A tryptophan sits in the middle of a loop on this bacterial PEGA domain-containing protein, with a proline and an asparagine just before it and a pair of arginines just after. Here a 121-residue nanobody is mutated against that site. Every structure and every effect on binding below is a computed estimate, and none has been measured.

The target: MEHVIVRFPESRIVFIDGAEGGITNRRLRVDEGTHTFKLADPKDYTPNWRRPTVTGTNPNKPMEVIFEKIQV

The starting nanobody: QVQLVETGGGSVQAGDSLTLSCAASERIVGMIEIGWYRQVPGKEREPVAALILILGSTNYADSVEGRFTISRDNAKNTMYLRMSSLKPEDTAVYYCAAGVLTRRGTSEQYWGQGTQVTVSS

Co-folded model of the target and the binder:
Amino acid sequence: MEHVIVRFPESRIVFIDGAEGGITNRRLRVDEGTHTFKLADPKDYTPNWRRPTVTGTNPNKPMEVIFEKIQV
Amino acid sequence: QVQLVETGGGSVQAGDSLTLSCAASERIVGMIEIGWYRQVPGKEREPVAALILILGSTNYADSVEGRFTISRDNAKNTMYLRMSSLKPEDTAVYYCAAGVLTRRGTSEQYWGQGTQVTVSS
């Protein structure tokens, strides 16, 4: 079981592999492996998705998945 | 009305290269991103590469970064995926997609029909 924080300047629903998986800026748990991360609409963020391989994490050292806010 | 058509798929051996093309039947107004996805039977379609048009930047899945390159020829309404150092795990049907921003700030996507890429060891 791996640990991830999806970073974004505001609270936003996170989709992991197409399913609602949590909220930005909170520690989330995912299985080890490759996962697709997206945010809920509006489409005011970049990149459009991230697909990292999540491995080697622990609760004190989660992987950070970063989205930046853009003006659309 | 707008159609995307992929070409360039085929069977190759591990280590080989292929270039996929995706042609649009007409220019797509409001396009914010273009990209490639792939699907293995029994699994969900996964994103592979994207060109984020509003930033002029590229985005790649970890599994293909350094091996695949997405590009676009605006004059021909065509995008490309150059795939090098191909591996058997790259075997899939590859789809091109164009994302268009709606006035509500959501996106809609146009999809191609797909082209098969098979990589033998």
């Amino acid at each position: 079981m791996e640990h991830v924080i999806v970073r974004f300047p505001e609270s936003r629903i996170v989709f992991i592999d197409g399913a609602e998986g949590g909220i930005t800026n909170r520690r989330l748990r995912v299985d080890e492996g490759t996962h697709t991360f997206k945010l809920a609409d509006p489409k005011d963020y970049t990149p459009n998705w991230r697909r990292p391989t999540v491995t080697g994490t622990n609760p004190n050292k989660p992987m950070e998945v970063i989205f930046e806010k853009i003006q659309v | 009305q707008v159609q995307l058509v992929e070409t360039g798929g085929g069977s190759v051996q591990a280590g080989d290269s292929l270039t996929l093309s995706c042609a649009a039947s007409e220019r797509i107004v409001g396009m914010i991103e273009i990209g490639w996805y792939r699907q293995v039977p029994g699994k969900e379609r996964e994103p592979v590469a994207a060109l984020i048009l509003i930033l002029g930047s590229t985005n790649y899945a970890d599994s293909v970064e350094g091996r695949f390159t997405i590009s676009r020829d605006n004059a021909k309404n065509t995008m490309y995926l150059r795939m090098s150092s191909l591996k058997p795990e790259d075997t899939a049907v590859y789809y091109c997609a164009a994302g268009v921003l709606t006035r509500r700030g959501t996106s809609e996507q146009y999809w191609g029909q797909g082209t098969q890429v098979t990589v033998s060891s």

Numbering runs sequentially along each chain, with no antibody scheme. At the start, the nanobody's CDR2 lies against target T46, P47, W49 and I70, CDR1 reaches K43 and N48, and CDR3 also meets K43. The framework joins in, with binder E46 forming a salt bridge to target R51. Each candidate mutates the current lead, initially this design, and is compared with it.

## Candidate 1: L101V

What does shortening a CDR3 leucine do?

Result: Predicted binding is about the same, and the lead stands. L101 rests against target K43, which valine only grazes, while binder E33 picks up contact with target P47. The leucine's contact with K43 seems to matter little.

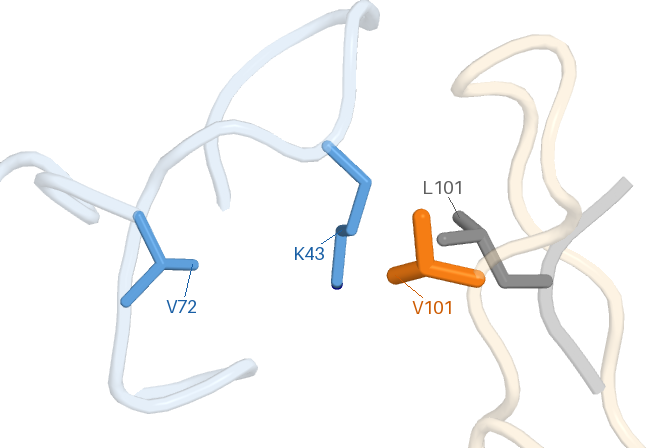
L101V near target K43 and V72, with the old side chain in gray, the new one in orange and target residues in blue. Each close-up shows one of several predicted models, with close polar atoms joined by dashes; only those that persist from model to model count as bonds in the text.

## Candidate 2: E33T+N59M

What if CDR1 and CDR2 each change a polar residue?

Result: The pair is computed to be strongly unfavorable. In the lead, binder E33 and N59 both hydrogen-bond to target N48, and N59 also bonds to the W49 backbone. Threonine is shorter than glutamate and methionine lacks an amide, so either could be responsible. The candidate has no reliable pose to inspect.

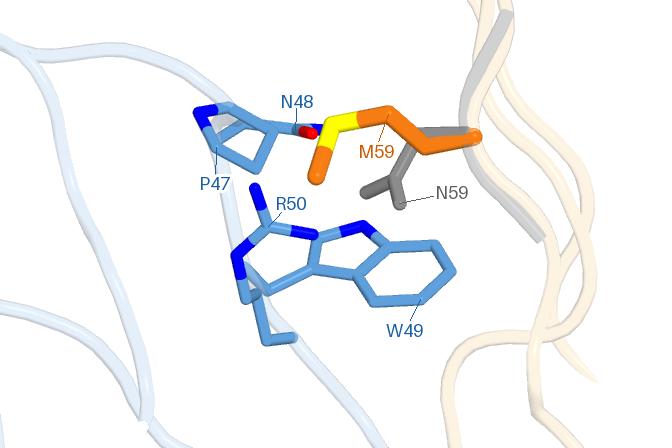
N59M, overlaid on the earlier pose, with target P47, N48, W49 and R50.

## Candidate 3: E33R

How does a charge reversal in CDR1 fare?

Result: Predicted affinity is far lower, and the binder cannot be placed with confidence. Glutamate can accept a hydrogen bond from the amide of target N48. Arginine is a longer, positively charged donor, and probably cannot reproduce that arrangement.

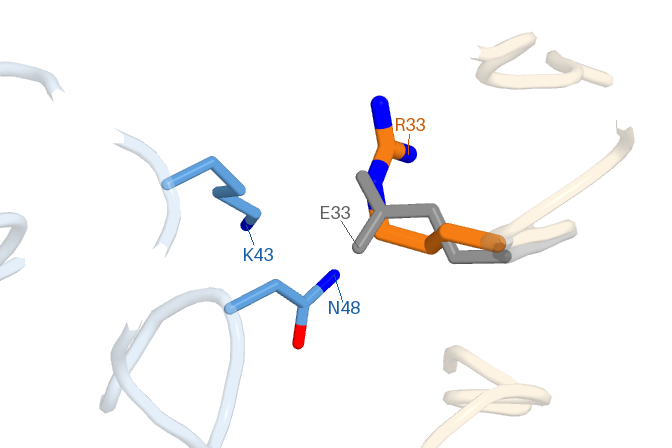
E33R, overlaid on the earlier pose, with target K43 and N48.

## Candidate 4: G105R+Q109T

What comes of changing these CDR3 positions together?

Result: This is a better predicted binder and becomes the current lead. R105 keeps glycine's backbone hydrogen bond to target K43 and adds packing against P42. Position 109 makes no lasting target contact as either residue. The added packing is a plausible cause, but neither mutation is tested alone.

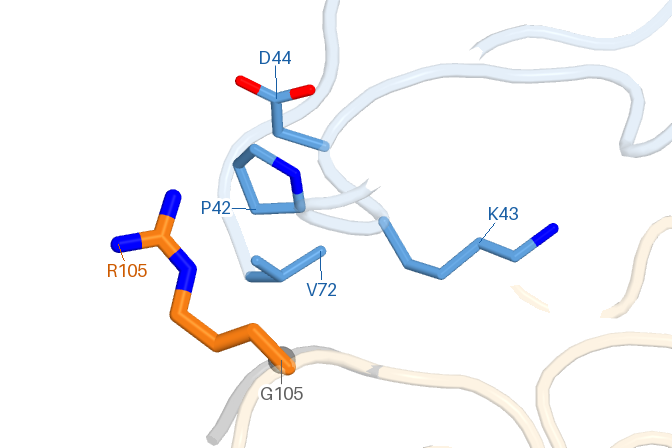
G105R with target P42, K43, D44 and V72.

## Candidate 5: N59F+S107R

How do an aromatic in CDR2 and another arginine in CDR3 combine?

Result: The calculation heavily disfavors them and gives no dependable pose. In the current lead, N59 hydrogen-bonds to target R50 and the W49 backbone, which a phenylalanine side chain cannot do. S107 only brushes target K43, where arginine would bring like charges together. This candidate cannot separate the effects.

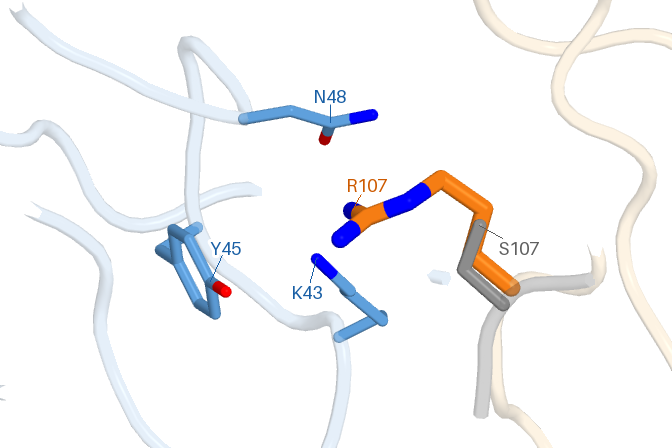
S107R, overlaid on the earlier pose, with target K43, Y45 and N48.

## Candidate 6: N59Y

What about tyrosine at this CDR2 position?

Result: Predicted binding is much weaker, with the pose uncertain. Asparagine lies against target P47 and W49 while making its hydrogen bonds. Tyrosine has a polar group too, but at the far end of a ring, presumably out of position for those partners.

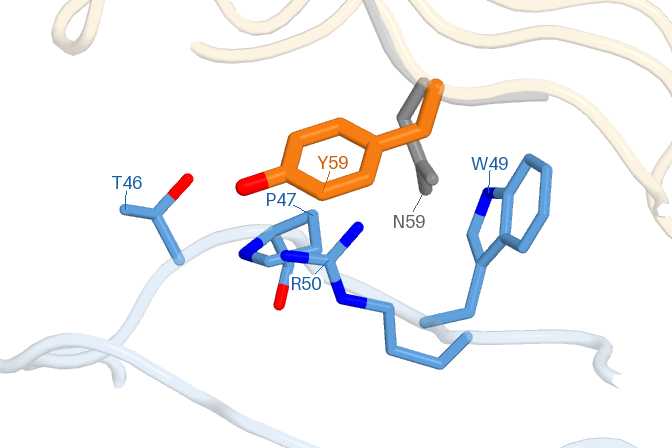
N59Y, overlaid on the earlier pose, with target T46, P47, W49 and R50.

## Candidate 7: E33L

How does a hydrophobic residue do at CDR1 position 33?

Result: E33L is a far poorer predicted binder, without a convincing placement. E33 now hydrogen-bonds to both the side chain and the backbone of target N48. Leucine offers packing alone, which suggests that the polar bonds matter.

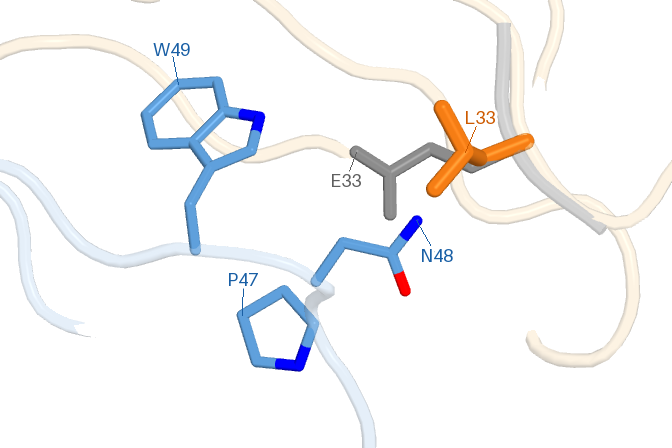
E33L, overlaid on the earlier pose, with target P47, N48 and W49.

## Candidate 8: L55F

What happens when a CDR2 leucine grows into a ring?

Result: Predicted affinity is lower, so leucine stays. L55 touches target T46, and phenylalanine keeps that contact while also reaching I70. The contacts do not explain the loss, and show that touching more of the target is no guarantee of a gain.

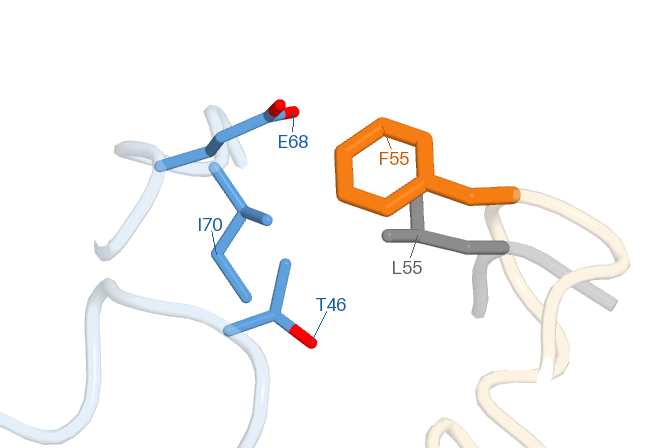
L55F with target T46, E68 and I70.

## Candidate 9: A50V

What does a slightly larger side chain do at the start of CDR2?

Result: The mutation is strongly disfavored by the calculation, and no trustworthy pose emerges. Alanine's methyl group sits against target W49. Valine's branch may crowd the tryptophan ring.

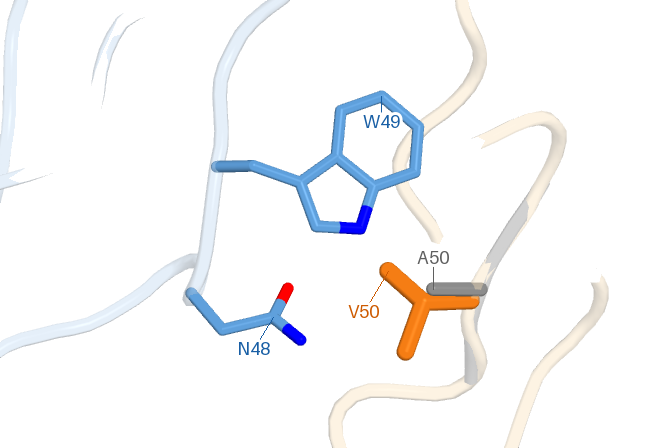
A50V with target N48 and W49.

## Candidate 10: N59V

How does a compact nonpolar residue compare with asparagine?

Result: Predicted binding weakens sharply. Valine still lies against target P47 and W49, and binder I52 gains contact with T46, but the hydrogen bonds to R50 and the W49 backbone are gone. Packing alone appears insufficient at position 59.

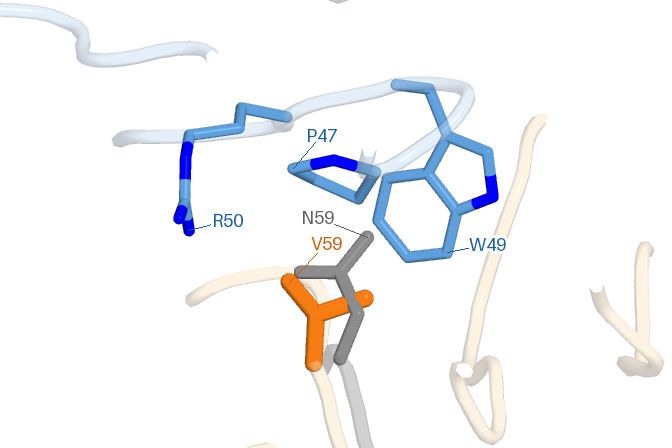
N59V with target P47, W49 and R50.

## Candidate 11: I52Y

What if a CDR2 isoleucine becomes aromatic?

Result: This candidate is a much poorer predicted binder, and its position on the target is unresolved. I52 sits on the ring of target P47, where tyrosine is probably too bulky.

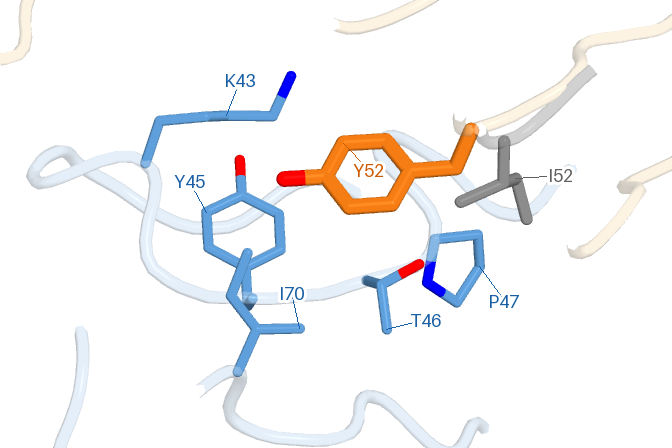
I52Y with target K43, Y45, T46, P47 and I70.

## Candidate 12: I52D

And a small acid in the same place?

Result: I52D is computed to be very unfavorable, again without a reliable pose. Aspartate would replace a hydrophobic contact with a charge, and the ring of target P47 offers nothing to offset the cost of burying it.

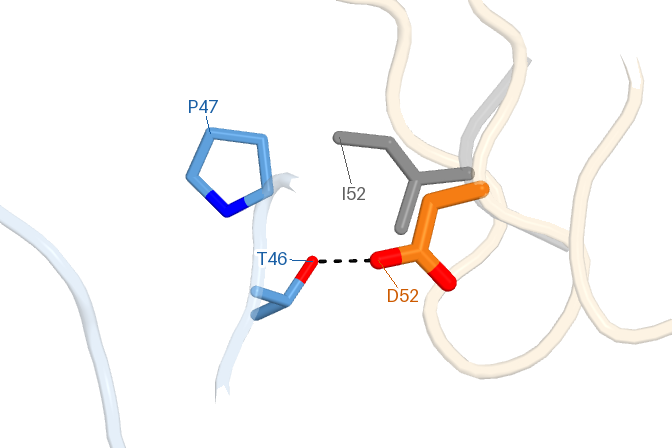
I52D with target T46 and P47.

## Candidate 13: N59F

What does phenylalanine at 59 do by itself?

Result: Predicted affinity falls steeply, and the pose is uncertain. Losing the amide that bonds to target W49 and R50 is a likely reason. N59F is thus enough to account for candidate 5, leaving the effect of S107R unknown.

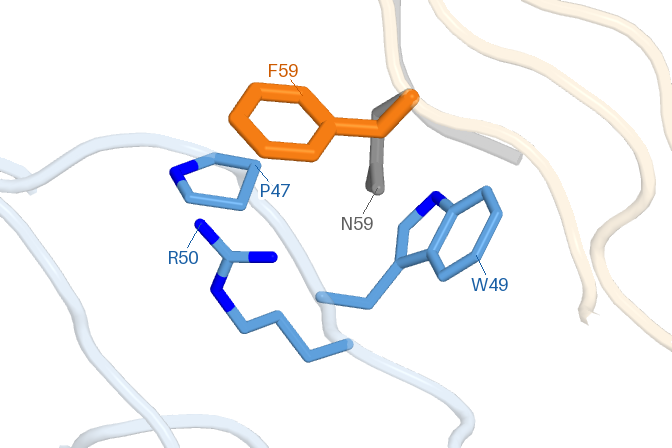
N59F with target P47, W49 and R50.

## Candidate 14: E33H

How does a polar ring fare in CDR1?

Result: The calculation disfavors it by a wide margin and finds no firm placement. Histidine can form hydrogen bonds, but its ring probably cannot meet the side chain and backbone of target N48 as glutamate's carboxylate does.

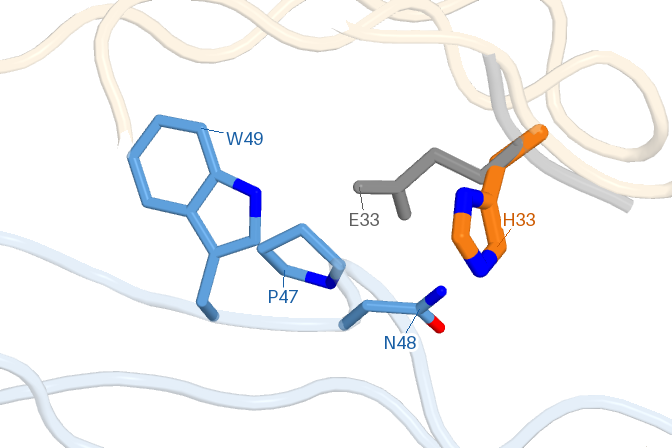
E33H, overlaid on the earlier pose, with target P47, N48 and W49.

## Candidate 15: G99S

What happens when a CDR3 glycine gains a side chain?

Result: Predicted binding is stronger, and G99S joins the current lead. Glycine has no steady contact with the target, whereas serine hydrogen-bonds to N48, already the partner of binder E33. That bond seems to outweigh the loss of contact between binder L101 and target V72.

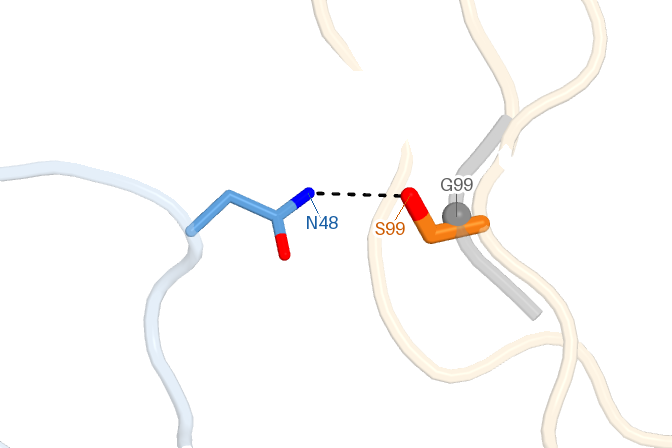
G99S beside target N48, with the old binder overlaid on the new pose.

## Candidate 16: E33S

How does serine do at position 33?

Result: Predicted affinity is much lower, and the pose is in doubt. Serine is uncharged and likely too short to take over glutamate's bonds to target N48. Having S99 in the binder does not make E33 dispensable.

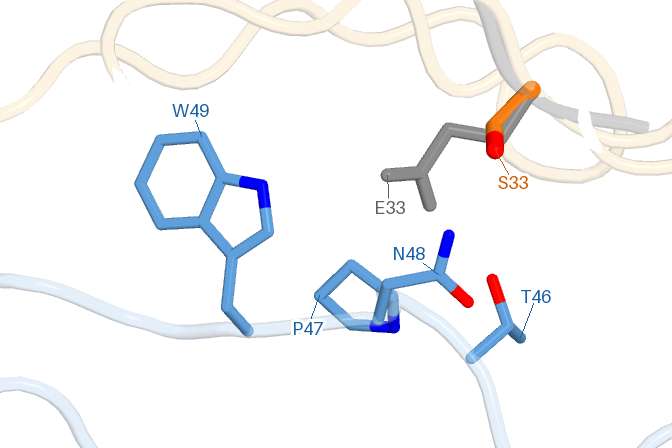
E33S, overlaid on the earlier pose, with target T46, P47, N48 and W49.

## Candidate 17: I52D

How does aspartate at 52 behave with S99 present?

Result: It remains a far poorer predicted binder with no dependable pose. The apparent mismatch between a charge and target P47 persists in this background.

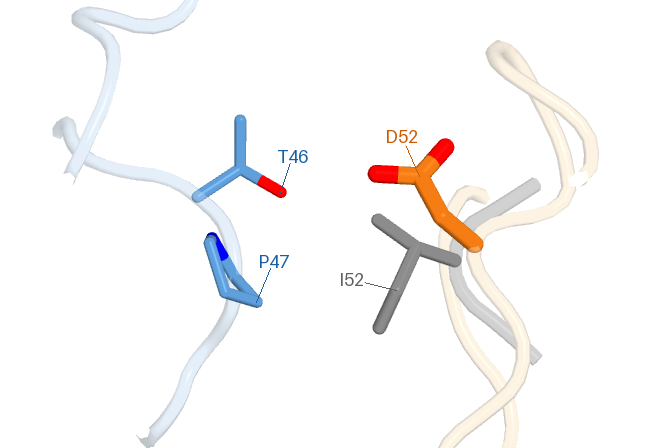
I52D, overlaid on the earlier pose, with target T46 and P47.

## Candidate 18: I52V

What does trimming one carbon from I52 do?

Result: The mutation is computed to be favorable and is carried forward. Valine keeps the contact with target P47. Relative to the previous lead, binder I54 gains packing on I70 and N59 gains a hydrogen bond to R50. A smaller, still hydrophobic side chain may let CDR2 settle more closely.

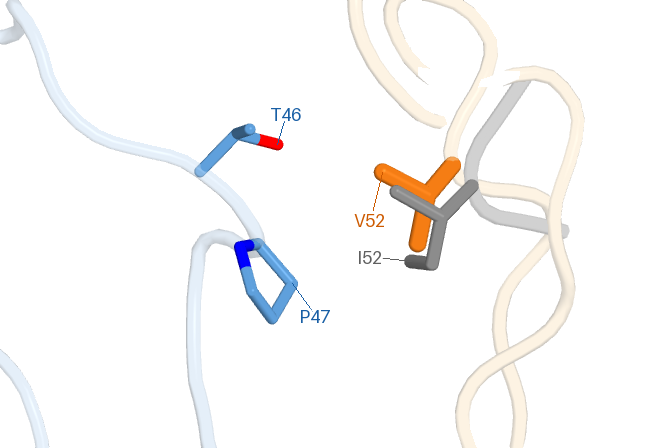
I52V with target T46 and P47.

## Candidate 19: E33D

What if position 33 keeps its charge on a shorter side chain?

Result: Predicted binding is far weaker, so E33 stays. Aspartate still touches and hydrogen-bonds to target N48, but misses its backbone. Binder N59 switches its bond from R50 to N48, V52 loses target P47, and D62 loses T53. Glutamate's extra length seems to keep the wider interface aligned.

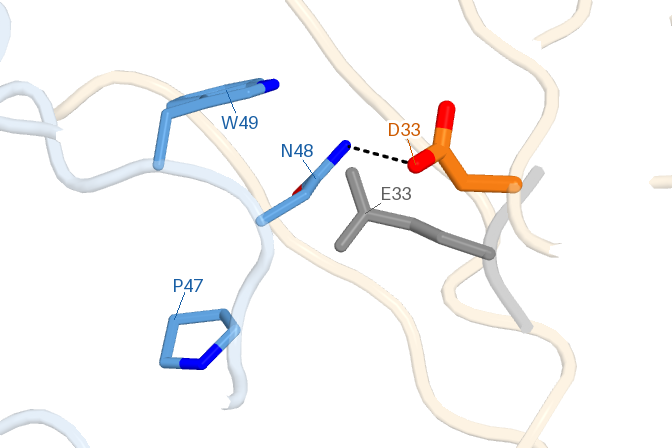
E33D with target P47, N48 and W49.

## What this target wants

The best design is candidate 18, carrying I52V+G99S+G105R+Q109T. It is a far better predicted binder than the start, with a confidently modelled interface.

Its sequence: QVQLVETGGGSVQAGDSLTLSCAASERIVGMIEIGWYRQVPGKEREPVAALVLILGSTNYADSVEGRFTISRDNAKNTMYLRMSSLKPEDTAVYYCAASVLTRRRTSETYWGQGTQVTVSS

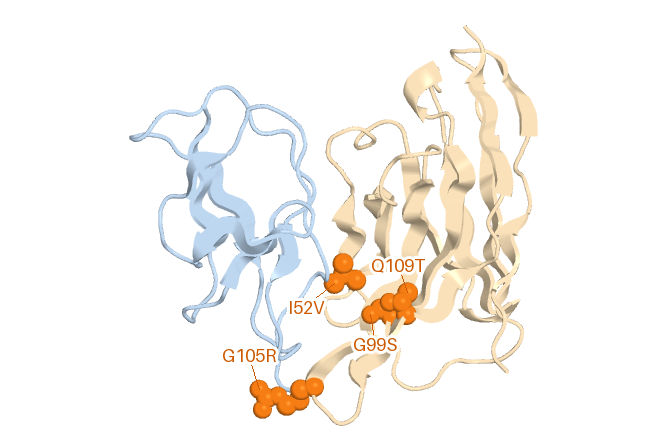
The final complex, with the target in pale blue, the binder in pale orange and side chains that differ from the start as orange spheres.

The predictions favor precise polar partners along the target's N48 to R50 stretch. Binder position 33 needs glutamate's reach and carboxylate, and S99 adds a small hydroxyl facing N48. Position 59 is best left as asparagine, bonding to R50 and the W49 backbone.

Against target P47 and W49, the predictions favor small hydrophobic side chains: valine at binder 52 and alanine at 50. Leucine is preferred to phenylalanine at 55. R105 and T109 are favored as a pair, with R105 and L101 resting on target V72 in the final model.

The framework also carries part of the interface, though these positions go untested. Binder Y37 and P47 lie against target W49, E46 forms a salt bridge with R51, and D62 bonds to the backbone of R51 and T53.

The changes to avoid, by these predictions, are added bulk at binder 50, 52 or 55, a negative charge against target P47, and any swap that gives up the hydrogen bonds of E33 or N59.